An arginine is the most distinctive feature of this site on 2-iminobutanoate/2-iminopropanoate deaminase, the target. It stands on a helix with a lysine one turn further along, so this part of the surface is strongly positive. Close by lie greasy and aromatic patches, including two phenylalanines, and a loop carrying a tyrosine and an aspartate. Enzymes of this family clear reactive imine intermediates formed during amino acid metabolism.

Target sequence: MKIALSYPGMNASDRPMGPAPLSAAVLHEPMLFISGQVAIDPYSGEIIGNDIASQTRQVLKNVGDLLSEAQMTFDNVVRVTIYLTDLSTFSAMNAAYSEFFQFPFPARATVGIQLNHPDLLVEMEVTAMR

The binder is a small helical protein of 68 residues.

Starting binder sequence: MSLIAQGYLRSLEQLEEAAAAYREALKTGDPEEIDLRGRMVRNKAIIFKSDARDLREDLAERARRRGQ

The arginine is R57 and the lysine K61; the phenylalanines are F74 and F100, and the loop residues Y43 and D41. In the starting model, the binder's second helix supplied most of the contacts. Its D54 and E57 formed salt bridges with R57, D51 paired with K61, and I47 lay against K61, G64 and F74. The first helix added L3, against E46 and I48, and R10, against Y43.

Every structure and every outcome described here was computed, not measured, so all statements about binding are predictions. Each mutant was compared with the reference, meaning the best design so far, beginning with the starting binder.

## Trial 1: S50->W

The mutation S50->W was strongly disfavored by the calculation, and the starting binder stayed the reference. S50 sits on the binder's second helix, where its small side chain touched the target's F100. W50 reached more of the target, touching R57, E99 and F100. Around it, however, binder R53 lost its salt bridge with E99, L36 lost its contact with Q71, and L3 moved from I48 toward S44. A likely reason is size: the large ring system gained contacts of its own while disturbing those of its neighbors.

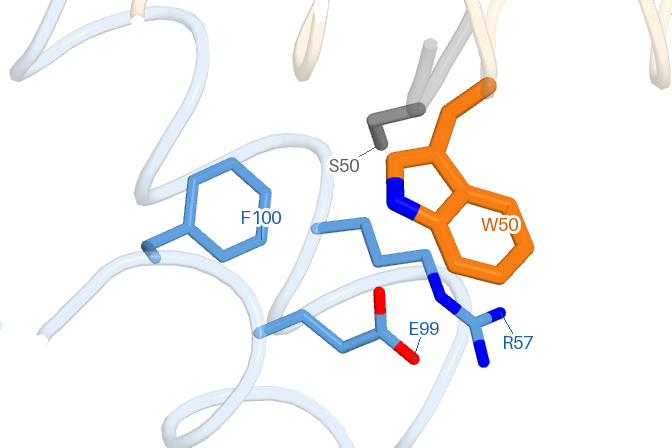
Close-up of S50->W, with the old side chain in gray, the new one in orange, and target residues R57, E99 and F100 in blue. Dashes in these pictures mark polar contacts in a single prediction; only those that persist from model to model count as bonds in the text.

## Trial 2: R10->K

With R10->K, predicted affinity fell, and the reference was unchanged. R10 is on the binder's first helix, beside the target's Y43. K10 kept both the positive charge and the contact with Y43, so the listed contacts do not explain the drop. One possibility is that arginine's broad, flat end group suits an aromatic neighbor better than lysine's slimmer one.

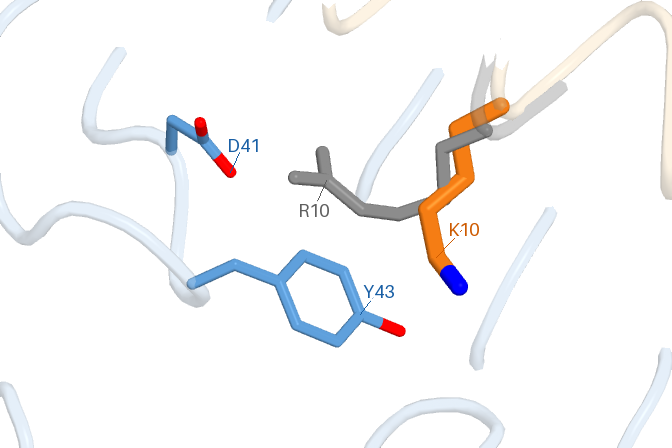
Close-up of R10->K beside target residues D41 and Y43.

## Trial 3: Q14->N

The mutation Q14->N left predicted affinity about where it was, and the reference was kept. Q14, one turn along the first helix from R10, had only light contact with the target's P8, Y43 and D65. The shorter N14 grazed D65 alone. Elsewhere, binder K44 lost its salt bridge with D65, while D54 gained packing against R57. Since Q14 had contributed little contact, shortening it probably had little to cost.

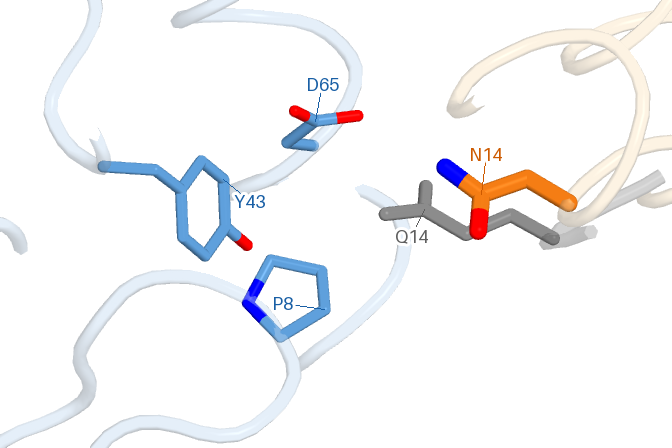
Close-up of Q14->N near target residues P8, Y43 and D65.

## Trial 4: R10->V

The modelled interface deteriorated with R10->V, so the reference did not change. Where R10 had rested against the target's Y43, V10 had no lasting contact with the target at all. Valine is short and uncharged, and it probably could not span the gap. K10 had kept the Y43 contact and still scored worse than arginine, so contact with the tyrosine was not the whole story.

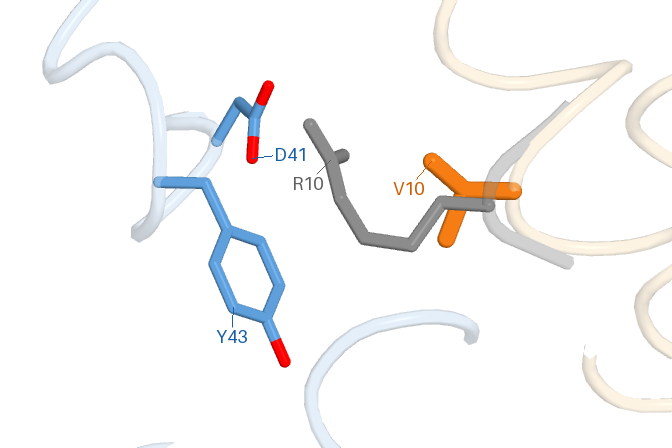
Close-up of R10->V beside target residues D41 and Y43.

## Trial 5: M40->Y

For M40->Y, the predicted loss of affinity was large, and the reference stayed in place. M40, on the second helix, had nestled among the target's S68, Q71 and M72. Y40 made a hydrogen bond to the backbone of Q71 and touched Q71 and T73, but it gave up S68 and M72. Three other binder contacts also disappeared: L36 with Q71, K44 with D65, and S50 with F100. The rigid ring probably fitted this spot less well than methionine's flexible chain, and one new hydrogen bond did not make up for it.

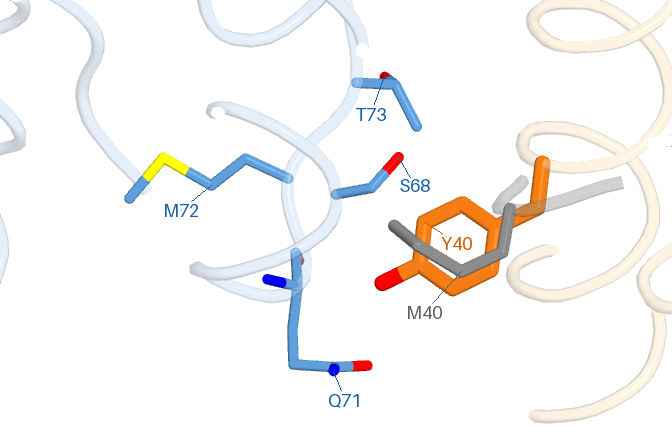
Close-up of M40->Y with target residues S68, Q71, M72 and T73.

## Trial 6: E57->W

The calculation disfavored E57->W, and the reference was retained. E57 lies toward the far end of the second helix, where its negative charge formed a salt bridge with the target's R57. W57 found no stable partner on the target. The lost charge pairing may have mattered, or the cost may have come from a bulky, greasy ring left without a partner; this mutant alone cannot separate the two.

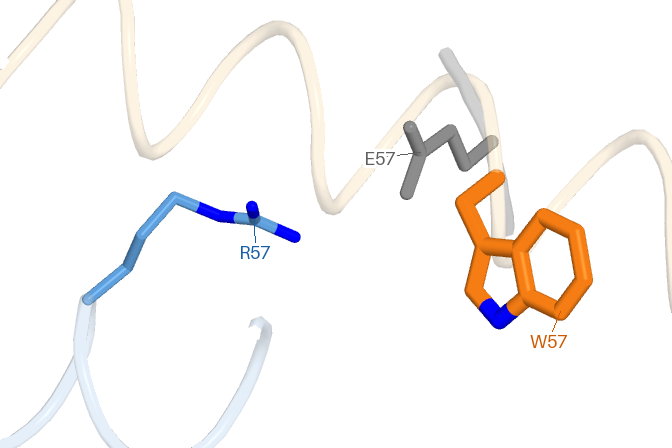
Close-up of E57->W facing target residue R57.

## Trial 7: S50->N

Predicted affinity was essentially unchanged by S50->N, and the reference was not replaced. N50 kept the contact with the target's F100 and added one with R57. Binder R37 gained a hydrogen bond to Q71, and K49 a salt bridge with E99, yet these additions brought no clear predicted benefit. Asparagine is only modestly larger than serine and also uncharged and polar, which may be why it was tolerated where tryptophan was not.

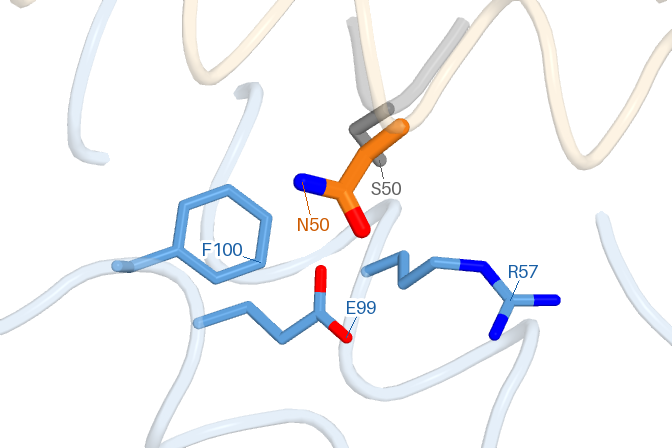
Close-up of S50->N with target residues R57, E99 and F100.

## Trial 8: D51->F

Predicted affinity rose with D51->F, and this mutant became the new reference. D51, on the second helix, had both touched the target's K61 and formed a salt bridge with it. F51 lost the charge pairing but still lay against K61, and neighboring S50 now touched K61 and hydrogen-bonded to it. An aromatic ring can pack well against lysine's long carbon chain and positive charge, which may have outweighed the lost salt bridge.

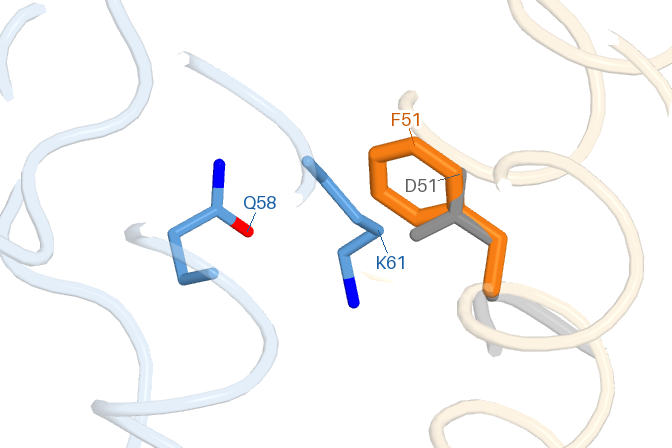
Close-up of D51->F with target residues Q58 and K61.

## Trial 9: N43->L

Made on the F51 design, N43->L improved the modelled interface and was carried forward as the reference. N43, in the middle of the second helix, had hydrogen-bonded to S68 and to the backbone of G64 and F74, while touching T73 and F74. L43 gave up every one of those hydrogen bonds and packed against S68, T73 and F74. Other binder contacts were lost too: R42 with Q102, K44 with D65, and I46 with F74. The gain despite these losses suggests that a greasy side chain suits the surface around F74 better than a polar one.

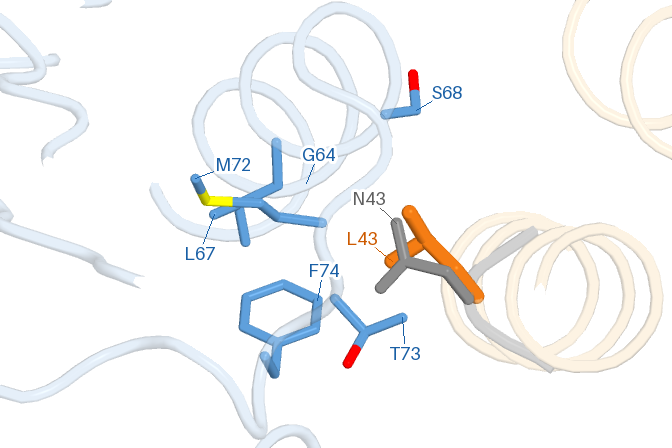
Close-up of N43->L with target residues G64, L67, S68, M72, T73 and F74.

## Trial 10: L43->D

The modelled interaction grew weaker with L43->D, and the design with F51 and L43 remained the reference. D43 still touched the target's T73 and F74 and hydrogen-bonded to the backbone of F74, but it lost S68. Binder K44 regained its salt bridge with D65, while L3, L36 and M40 lost contacts with I48, Q71 and M72. Placing a negative charge against a largely nonpolar patch is a plausible cause.

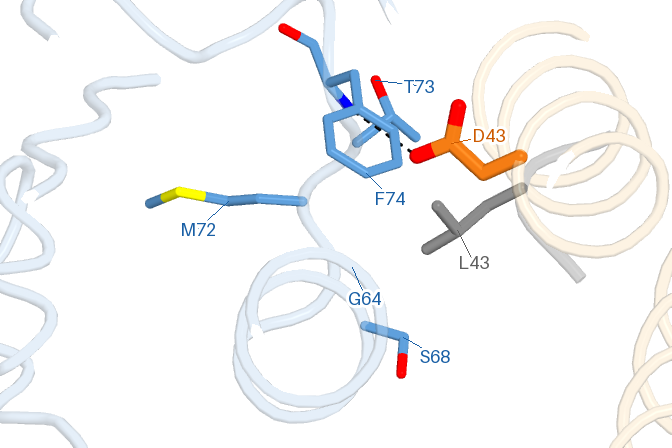
Close-up of L43->D with target residues G64, S68, M72, T73 and F74.

## Trial 11: R10->V

Tested again, now on the F51 and L43 design, R10->V brought a steep fall in predicted affinity; the reference held. In this reference, R10 formed a salt bridge with the target's D41 as well as touching Y43. V10 kept neither. Binder Q14 also lost P8, L43 lost T73, and S50 lost its hydrogen bond to K61. With no charge to pair with D41 and little reach, valine probably could not replace arginine.

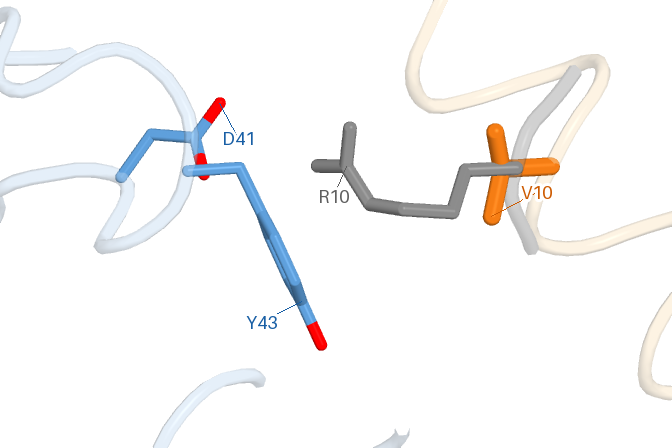
Close-up of R10->V with target residues D41 and Y43, in the design carrying F51 and L43.

## Trial 12: L43->W

L43->W was heavily disfavored by the calculation, leaving the reference as it was. W43 touched far more of the target than L43 had: T73, F74, D75, F100, F101 and Q102, with a hydrogen bond to D75. In exchange it lost S68, and binder L3, Q14 and L36 lost I48, P8 and Q71. The probable issue is size, with tryptophan too large to sit here without shifting the rest of the binder.

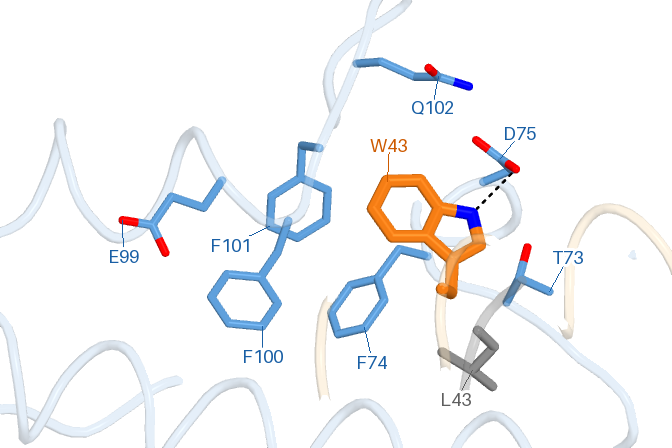
Close-up of L43->W with target residues T73, F74, D75, E99, F100, F101 and Q102.

## Trial 13: S50->D

S50->D caused a large drop in predicted affinity, and the reference stood. S50 had hydrogen-bonded to the target's K61 and touched both K61 and F100. For D50 the calculation gave no placement reliable enough to read contacts from, so the cause stays open. A negative charge might have been expected to welcome K61, but E99 is also nearby and would repel it.

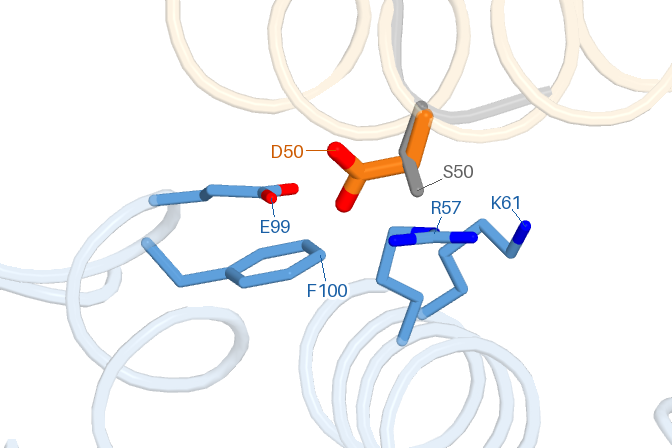
S50->D laid onto the earlier design's pose, with target residues R57, K61, E99 and F100.

## Trial 14: E57->L

Predicted affinity barely moved with E57->L, and the reference was kept. L57 lost the salt bridge with the target's R57 and only grazed that residue. In this design, then, the salt bridge appeared to add little by itself, perhaps because binder D54 also pairs with R57. That makes tryptophan's bulk a likelier problem in the earlier E57->W mutant, although the two were tested in different designs.

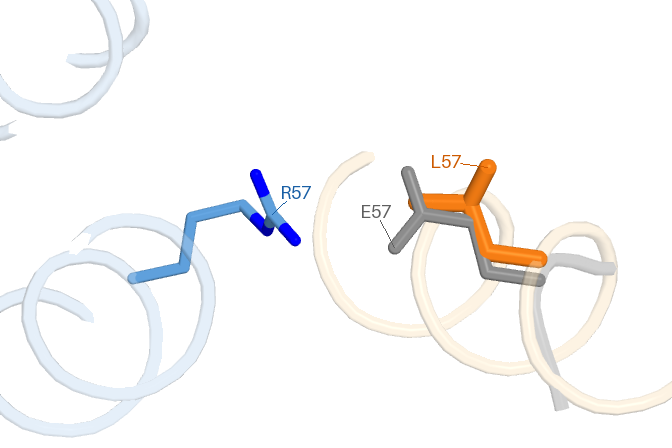
Close-up of E57->L facing target residue R57.

## Trial 15: L43->Q

With L43->Q the modelled interface deteriorated, and L43 stayed in the reference. Q43 hydrogen-bonded to the backbone of the target's G64 and F74 and still touched T73 and F74, but it lost S68. Binder I46 gained F74, while K44 lost its hydrogen bond to S68. As with asparagine and aspartate, hydrogen bonds here did not match leucine's greasy packing, probably because the patch is largely nonpolar.

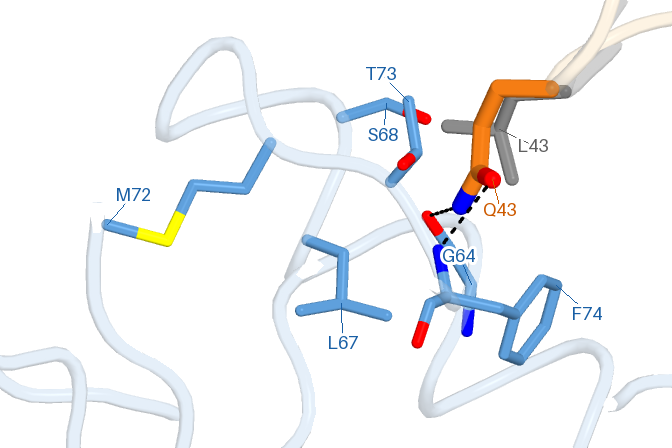
Close-up of L43->Q with target residues G64, L67, S68, M72, T73 and F74.

## Trial 16: F51->W

Predicted affinity rose with F51->W, and this mutant replaced the reference. F51 had touched only K61 on the target; W51 touched K61, Q58 and D41. The larger aromatic surface probably let the side chain cover more of the target while keeping its hold on the lysine.

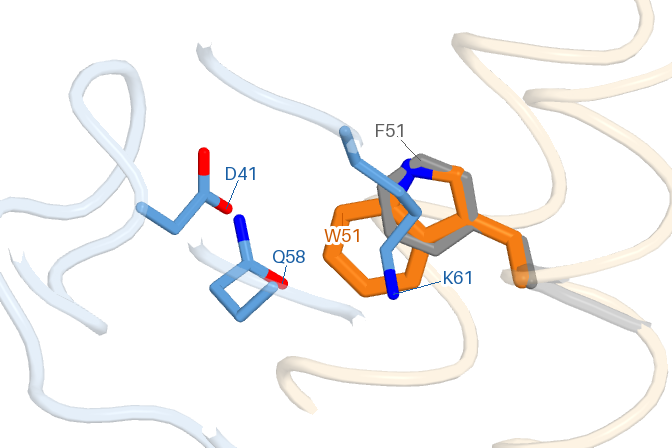
Close-up of F51->W with target residues D41, Q58 and K61.

The last mutant was the best design overall, with a large predicted gain over the starting binder. It differs from that binder at two positions, N43->L and D51->W.

Final binder sequence: MSLIAQGYLRSLEQLEEAAAAYREALKTGDPEEIDLRGRMVRLKAIIFKSWARDLREDLAERARRRGQ

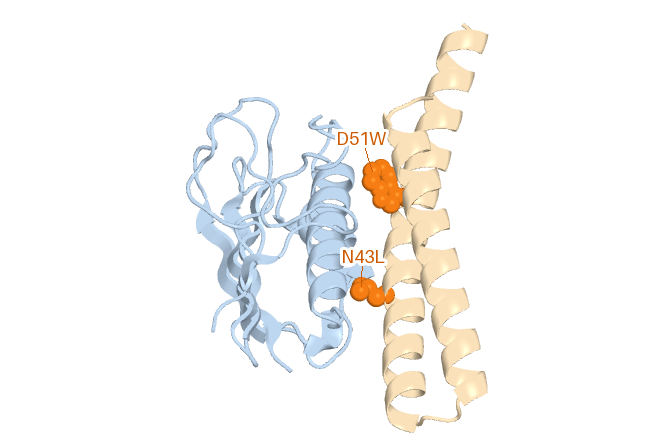
The whole final complex, with the target in pale blue, the binder in pale orange, and the changed side chains as orange spheres.

## What this target wants from a binder

The predictions favor an aromatic side chain at position 51, over K61: phenylalanine improved on aspartate, and tryptophan on phenylalanine. At position 43, facing S68, T73 and F74, they favor a mid-sized greasy residue. Leucine did better than asparagine, aspartate and glutamine, and tryptophan was far worse.

Position 10 should stay arginine, near Y43 and D41, since lysine and valine both scored lower. Position 50, near K61 and F100, calls for something small, polar and uncharged: serine or asparagine, not tryptophan or aspartate. Methionine is the safer choice at position 40, where tyrosine, the only alternative tried, did badly.

Positions 14 and 57 looked more forgiving. Asparagine was tolerated at 14, and leucine at 57, though tryptophan at 57 was not. D54 still pairs with R57 and K61 in the final model, and L3, L36, I46 and I47 supply greasy contacts, but none of these was mutated, so their importance is untested.

The broader caution is that more contacts or hydrogen bonds did not reliably mean a better prediction. What the predictions favor is a side chain whose size and polarity match its spot and which leaves its neighbors in place.